Mutating a minibinder against a DUF3842 family protein

The target was a DUF3842 family protein from Spirochaetota, possibly a single domain of it: MKTAIVIIDGMGGGIGVQLVGRVKEICGNAEVIAIGTNAVAAERMVKAGAHRGAAGENAVRVAAKTASFILGPIGIVIADSMMGEITRVMAEAVLSSPGERILLPLQQEHFFIAGLEALSLARMIDKAMDILKERLEKGSV

The starting minibinder, and first template, was: MKTFKEYDELFDKMAKKLIKNGTLKEIKSYINLYAQFFGIDYPTDDPKIIEQEKKDFPKAFKAYEKLYKLYEKLKKQ

This is the structural model for those sequences.
């Protein structure tokens, strides 16, 4: 496998589940590694078709080091997000990764992101897949 | 670290409190949280997503459906 695509999610893992399915449709030859902040999210993403899965702070740290791409909701880089499931160590590990980060900018209660279009979750996922496709094509050239 | 049952009970409890005593603002905020939790824009056209959420979180999903109907009613008035 040439490309490691790490998908990180927390809470119920529902966004991660959809990302796993969509990434496998687009990148059949990539290895999809699912990391949950908790075991429920990890289990659900593996059941959705991720090739490997793990849960916890150390799992995030380890997976982030070898990722070609990291996909997930923007909360994975925001300490104390996801009802406290994202630790400072997790957020730092994601931001310090040598891989490219493709983050879904879900509405945050505590701040606004200027210039952001109001999009449905499905549209955010579509746009994330467009970015991933473009980056994979450029990387292969 | 929460189990499937603990998440189910947590979100069921949160939704039921809002059905009883929630303001429109609080309910809207919960709907955003719920979308992040389940990864859906409810209602969705994809029956596979709905079936999976009902299987994994039956109490939370049932309470959410009730809360969403309340939200739609309050939003229109």
């Amino acid at each position: 496998m040439k490309t490691a695509i790490v998908i990180i999610d927390g809470m119920g893992g529902g966004i991660g589940v959809q990302l796993v399915g969509r990434v496998k449709e687009i990148c059949g030859n990539a290895e999809v590694i699912a990391i949950g902040t908790n075991a429920v999210a990890a289990e659900r993403m593996v059941k959705a078709g991720a090739h490997r899965g793990a849960a916890g702070e150390n799992a995030v740290r380890v997976a982030a080091k070898t990722a070609s791409f990291i996909l997930g909701p923007i909360g994975i880089v925001i300490a104390d997000s996801m009802m406290g499931e994202i630790t400072r160590v997790m957020a730092e590990a994601v931001l310090s990764s040598p891989g490219e980060r493709i983050l879904l900018p879900l509405q945050q209660e505590h701040f606004f992101i200027a210039g952001l279009e109001a999009l449905s979750l499905a549209r955010m996922i579509d746009k994330a897949m467009d970015i991933l496709k473009e980056r994979l094509e450029k990387g292969s050239v | 670290m929460k189990t499937f049952k603990e998440y189910d009970e947590l979100f069921d409890k949160m939704a039921k409190k809002l059905i009883k005593n929630g303001t429109l603002k609080e309910i809207k905020s919960y709907i955003n949280l719920y979308a992040q939790f389940f990864g859906i824009d409810y209602p969705t056209d994809d029956p596979k997503i709905i079936e999976q959420e009902k299987k994994d979180f039956p109490k939370a999903f049932k309470a959410y459906e009730k809360l969403y109907k309340l939200y739609e009613k309050l939003k229109k008035q």

All structures and binding effects described here are computed estimates that only experiments could confirm.

1. The first variant combined Asp41→Glu and Asp56→Glu. In a binder loop, Asp41 had rested against target Ser120 and Leu121, hydrogen-bonding to the Leu121 backbone, while Asp56 in helix 3 had formed a salt bridge with target Arg44. The variant ranked worse, and the template was kept. Glu56 preserved the bridge, but Glu41 only grazed target Ser120, Leu121 and Ala122, and binder Leu33 and Phe57 lost contact with target Met11 and Val40, respectively. With the charges unchanged, the added length probably disturbed the fit at one or both sites.

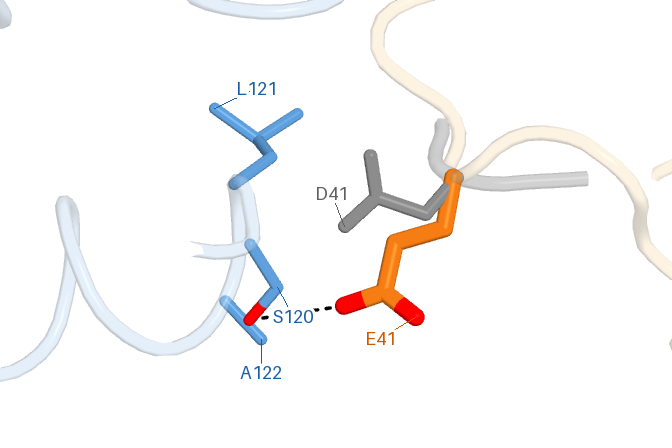
Binder Asp41→Glu beside target Ser120, Leu121 and Ala122, with the old side chain gray, the new one orange and target residues blue. Each close-up shows one of several predicted models, with close polar atoms joined by dashes; the text goes by what most predictions agree on, which may be fewer bonds.

2. Met1→Leu changed the binder's N-terminal residue, which had lain against target Asn38 and Ala39. It ranked worse than the template. Leu1 made no lasting contact, and binder Ser29 lost its hydrogen bond to target Glu109. Although both side chains are hydrophobic, branched leucine may lack the reach and flexibility that let methionine settle here.

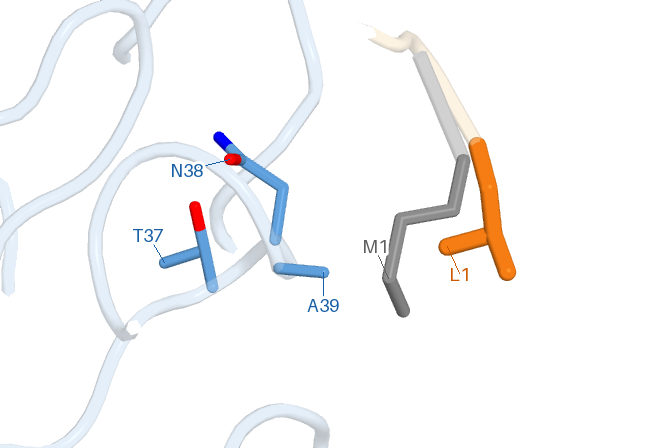
Binder Met1→Leu with target Thr37, Asn38 and Ala39.

3. Phe4→Gln was paired with Asp56→Glu. From binder helix 1, Phe4 had covered Val40, Glu43 and Arg44 on a target helix, the same arginine that Asp56 bridged. This pair ranked worse. The salt bridge survived, but Gln4 reached only Val40, and binder Phe57 came away from Val40 and Arg44. A polar amide was probably a poor substitute for a ring lying across valine and the hydrocarbon portions of charged side chains, though Glu56 may have contributed.

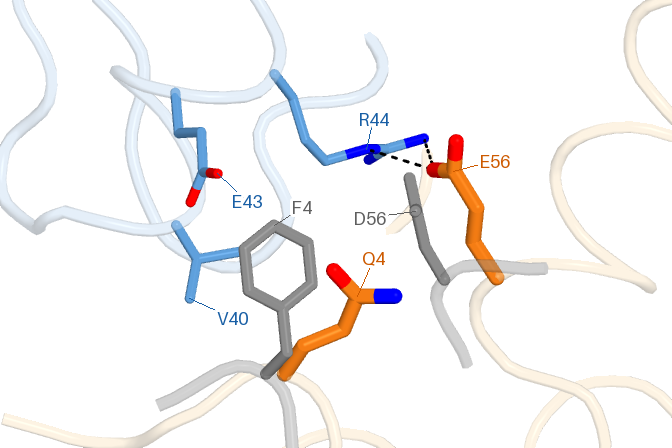
Binder Phe4→Gln and Asp56→Glu with target Val40, Glu43 and Arg44.

4. Phe4→Asn, made alone, replaced the same ring over target Val40, Glu43 and Arg44. The result ranked far worse than the template. The binder could not be placed reliably, so there were no new contacts to interpret. Asparagine was presumably too small and polar to cover this patch.

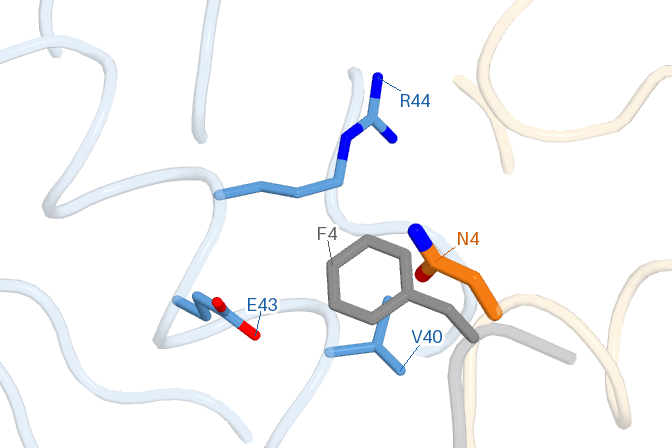
Binder Phe4→Asn with target Val40, Glu43 and Arg44.

5. Gln36→Asn came with Asp56→Glu. Gln36 in binder helix 2 had leaned on target Leu106, and Asp56 had paired with target Arg44. Together the mutations ranked far worse. Both new residues kept those partners, yet binder Asp41 no longer packed against target Leu121, nor binder Phe57 against target Val40. These modest shifts did not readily explain so large a drop.

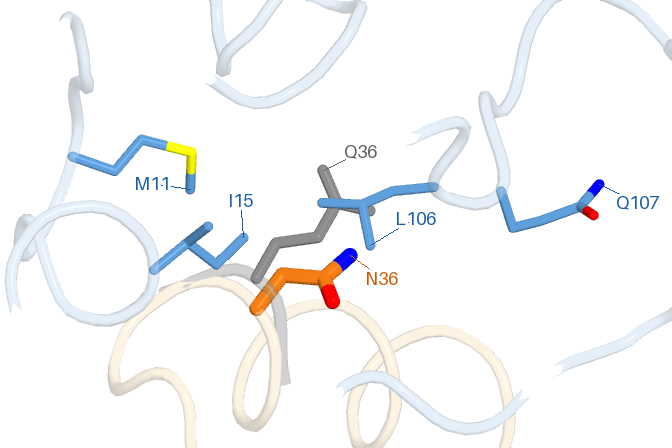
Binder Gln36→Asn with target Met11, Ile15, Leu106 and Gln107.

6. Gln36→Ile and Asp56→Phe put hydrophobic side chains at the binder positions that had met target Leu106 and Arg44. Against the template, this variant ranked far worse, and its position on the target was uncertain. Phenylalanine cannot form a salt bridge, and isoleucine adds bulk close to the helix backbone. Either could have been responsible.

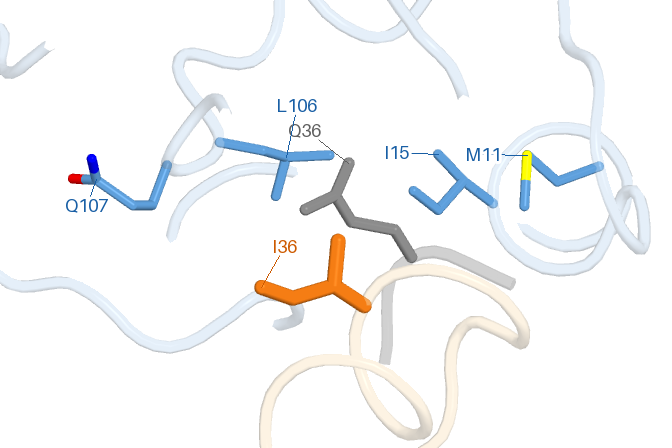
Binder Gln36→Ile with target Met11, Ile15, Leu106 and Gln107.

7. The next variant carried Glu53→Lys and Phe57→Leu. Glu53 in binder helix 3 had made a salt bridge to target Arg44, and Phe57, in the following loop, had touched target Val40 and Arg44. It ranked worse. Neither new residue held a steady contact, and binder Tyr7 gained a hydrogen bond to the target Met11 backbone while losing its packing against target Asn38. Lysine was probably repelled by the arginine, and leucine may have been too small to replace the ring.

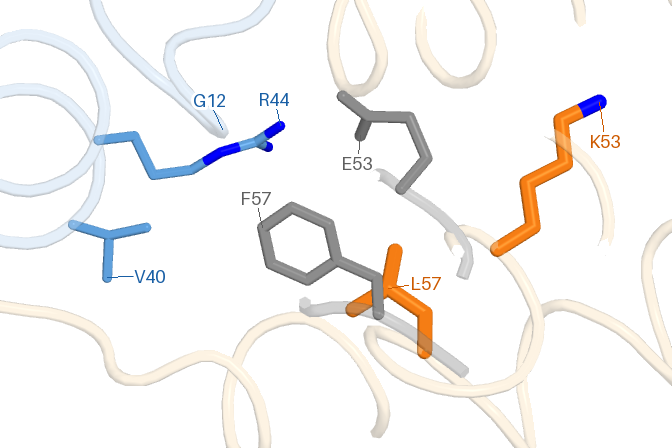
Binder Phe57→Leu and Glu53→Lys with target Gly12, Val40 and Arg44.

8. Glu53→Gln exchanged the binder carboxylate that had bridged to target Arg44 for a neutral amide. The variant ranked far worse and yielded no dependable model of the complex. Because the two side chains have nearly the same shape, this pointed to the negative charge as the useful feature. The contacts did not explain why neutralizing it cost more than the pair of mutations that included reversing it.

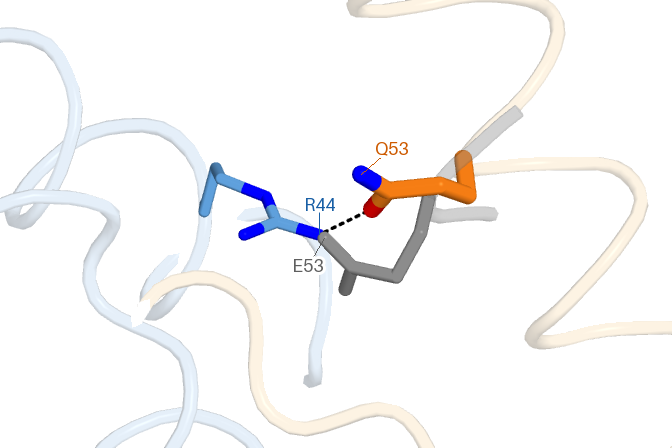
Binder Glu53→Gln with target Arg44.

9. Met1→Asn and Phe4→Ile altered the binder's N-terminal end, where Met1 had met target Asn38 and Ala39 and Phe4 had covered target Val40, Glu43 and Arg44. This combination ranked far worse, with no trustworthy binding arrangement. Isoleucine is hydrophobic but lacks a broad, flat face, which may have mattered, although its effect could not be separated from the loss of methionine.

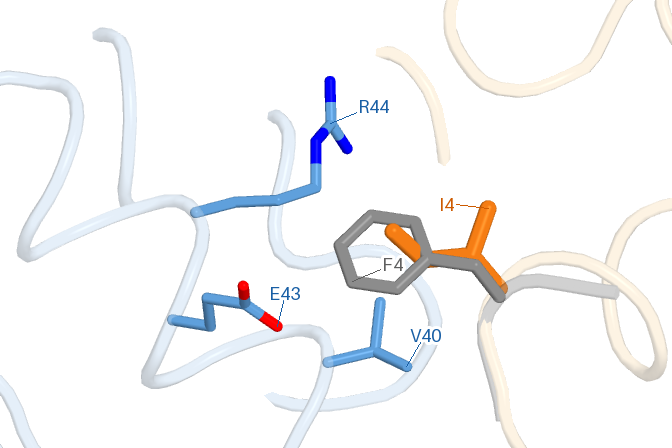
Binder Phe4→Ile with target Val40, Glu43 and Arg44.

10. Asp56→Glu was then made alone, lengthening a binder side chain that had paired with target Arg44. It ranked worse, leaving the starting design as the template. Glu56 kept the salt bridge and also lay along the arginine, and binder Asn32 gained a hydrogen bond to target Gln107. However, binder Phe57 lost target Val40, as in each earlier variant containing Glu56, suggesting that the longer acid unsettled its aromatic neighbor.

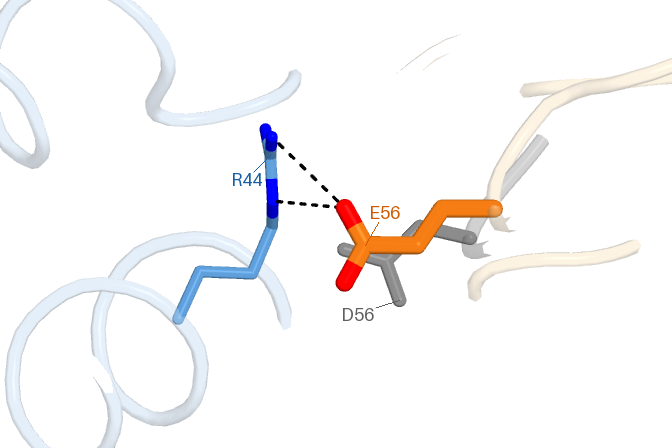
Binder Asp56→Glu with target Arg44.

11. Phe57→Glu placed an acid where the binder's ring had rested on target Val40 and Arg44. The mutant ranked far worse and could not be positioned with confidence. Any attraction to the arginine apparently failed to make up for removing hydrophobic surface and bringing a charge near valine.

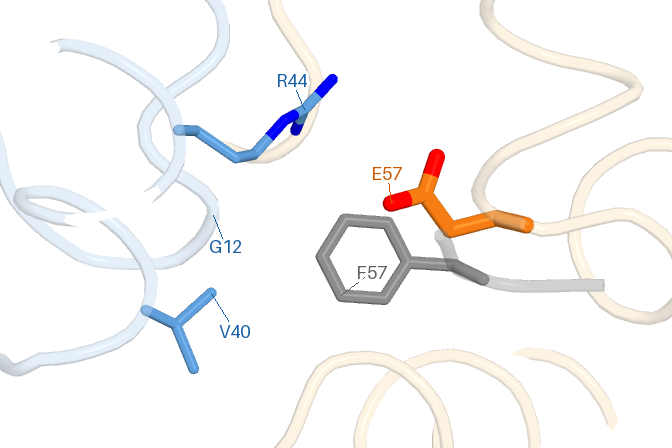
Binder Phe57→Glu with target Gly12, Val40 and Arg44.

12. Phe37→Tyr added a hydroxyl in binder helix 2, where Phe37 had touched target Met11 and Gly12 and shared a main-chain hydrogen bond with target Gly14. This variant ranked better and became the template. Tyr37 lay against target Met11, Met82 and Met83, and its backbone bonded to those of target Gly12, Gly13 and Gly14. Binder Met1 and Phe38 also reached target Ala55 and Gly12, respectively. A closer fit to the glycine-rich loop seemed to outweigh the losses, which included hydrogen bonds to target Glu109 and Leu121.

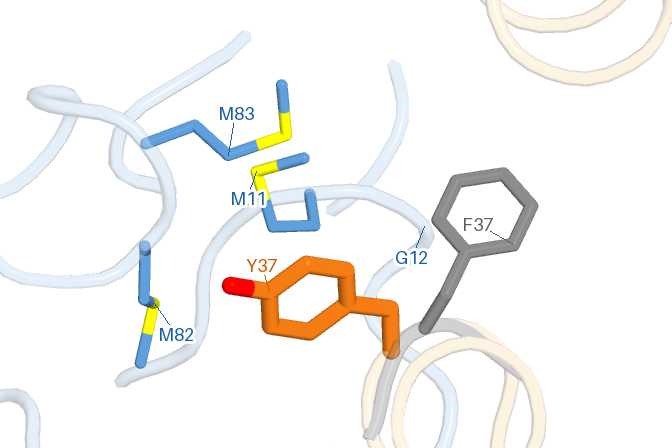
Binder Phe37→Tyr with target Met11, Gly12, Met82 and Met83.

13. On the Tyr37 template, Asp56→Glu again extended a salt-bridge partner of target Arg44. The variant ranked worse, so aspartate stayed. The bridge persisted and no other contact changed, leaving no visible cause, but the shorter acid had now been preferred in both backgrounds.

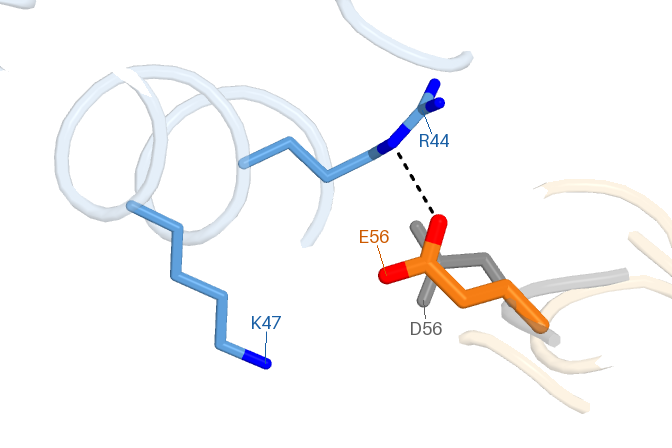
Binder Asp56→Glu with target Arg44 and Lys47.

14. Gln36→Asn and Tyr37→Ala shortened adjacent side chains in binder helix 2. Gln36 had touched target Leu106, while Tyr37 had contacted target Met11, Met82 and Met83 and bonded to the glycine-rich loop. The pair ranked far better, and both mutations entered the template. Asn36 kept Leu106 and added hydrogen bonds to target Gln108 and the backbone of target Gln107. Ala37 retained Met11 and the main-chain bonds to target Gly12, Gly13 and Gly14, while binder Asn32, Leu33 and Asp41 gained packing against target Gln107, Met83 and Ser120, respectively. Removing the ring may have let the helix settle where asparagine could reach partners it had missed in variant 5, but neither mutation was tested alone.

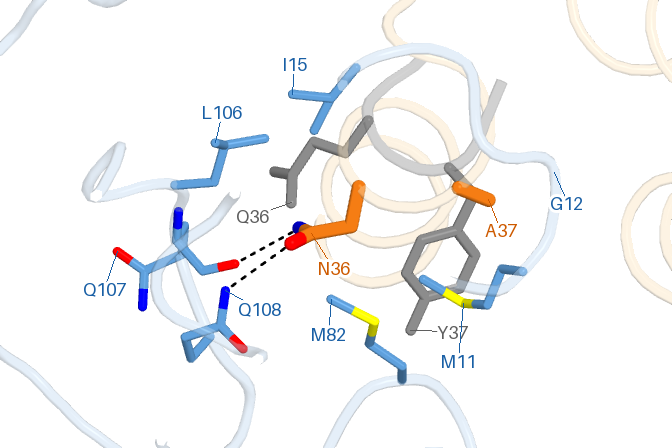
Binder Tyr37→Ala and Gln36→Asn with target Met11, Gly12, Ile15, Met82, Leu106, Gln107 and Gln108.

15. Glu53→Ala truncated a binder side chain that had formed a salt bridge with target Arg44. Compared with the Asn36 and Ala37 template, it ranked far worse. Ala53 had no stable partner, and binder Asp41 and Phe57 slipped off target Ser120 and Gly12, respectively. Together with the lysine and glutamine variants, this suggested that an acid here helped hold the binder in place.

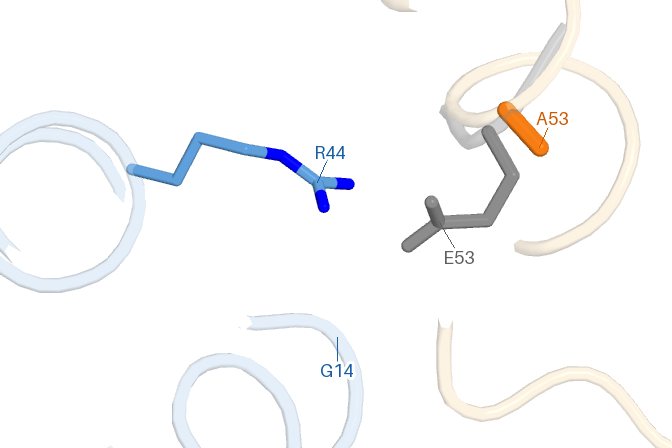
Binder Glu53→Ala with target Gly14 and Arg44.

16. Asp41→Leu and Phe57→Leu changed two binder loops. Asp41 had contacted target Ser120 and Leu121, with a hydrogen bond to the latter's backbone, and Phe57 had sat against target Gly12, Val40 and Arg44. The double mutant ranked far worse, and no convincing complex emerged. A leucine side chain can neither accept a hydrogen bond nor spread as widely as a ring, so both sites may have suffered.

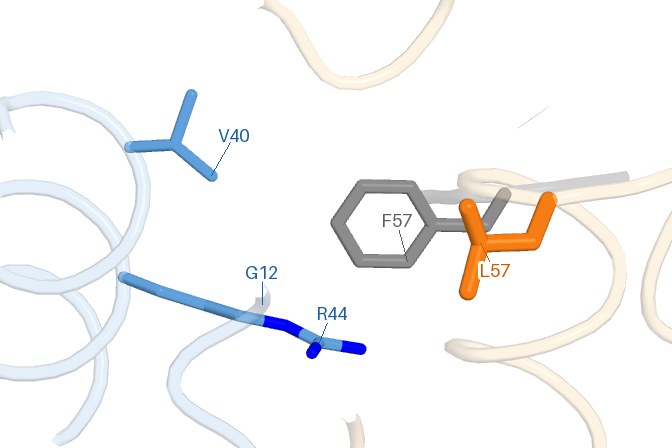
Binder Phe57→Leu with target Gly12, Val40 and Arg44.

17. Asp56→Gln accompanied Phe57→Val. Binder Asp56 had lain against target Arg44 in a salt bridge, with Phe57 covering target Gly12, Val40 and Arg44. This variant ranked far worse and was not kept. Gln56 merely brushed the arginine, and Val57 found no steady contact. Binder Phe4 also lost target Glu43, and binder Tyr7 its packing against target Asn38 and Val40, so removing charge and ring together probably loosened helix 1 as well.

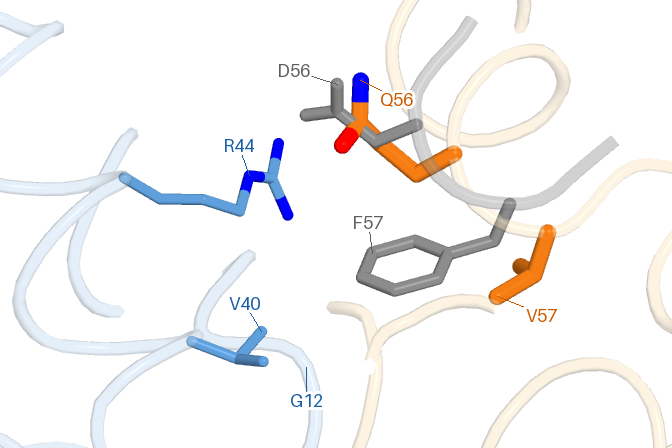
Binder Phe57→Val and Asp56→Gln with target Gly12, Val40 and Arg44.

The best design was variant 14, which differed from the start by Gln36→Asn and Phe37→Ala, the latter reached by way of tyrosine. It ranked far better than the starting design, and its interface was predicted with confidence.

Its sequence was: MKTFKEYDELFDKMAKKLIKNGTLKEIKSYINLYANAFGIDYPTDDPKIIEQEKKDFPKAFKAYEKLYKLYEKLKKQ

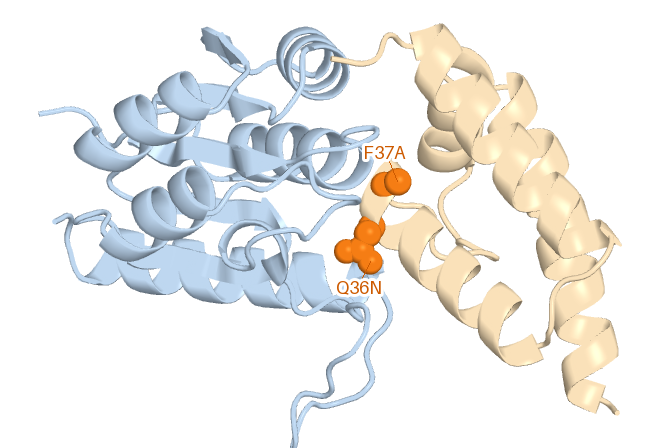
The whole final complex, with the target pale blue, the binder pale orange and the side chains that differ from the start as orange spheres.

At the target's glycine-rich loop, the predictions favored main-chain hydrogen bonds from binder position 37 to Gly12, Gly13 and Gly14. No ring was needed there: the best combination was a small Ala37 beside Asn36, which reached target Leu106, Gln107 and Gln108. These are best treated as a pair, since Asn36 fared poorly alongside Phe37 and Glu56. Binder Tyr7 hydrogen-bonded to target Asn38 and Glu85, and binder Phe11, Met14 and Leu33 gathered around target Met83, though none of these was varied.

Around target Val40 and Arg44, the predictions favored aromatic rings at binder positions 4 and 57, glutamate at 53 and the shorter aspartate at 56. They also favored a flexible methionine at position 1 and, on the evidence of paired mutations only, aspartate at 41 beside the target Leu121 backbone. The changes to avoid for predicted binding were smaller or polar replacements for those rings, loss of the negative charge facing Arg44, and lengthening of Asp56, even when its salt bridge survived.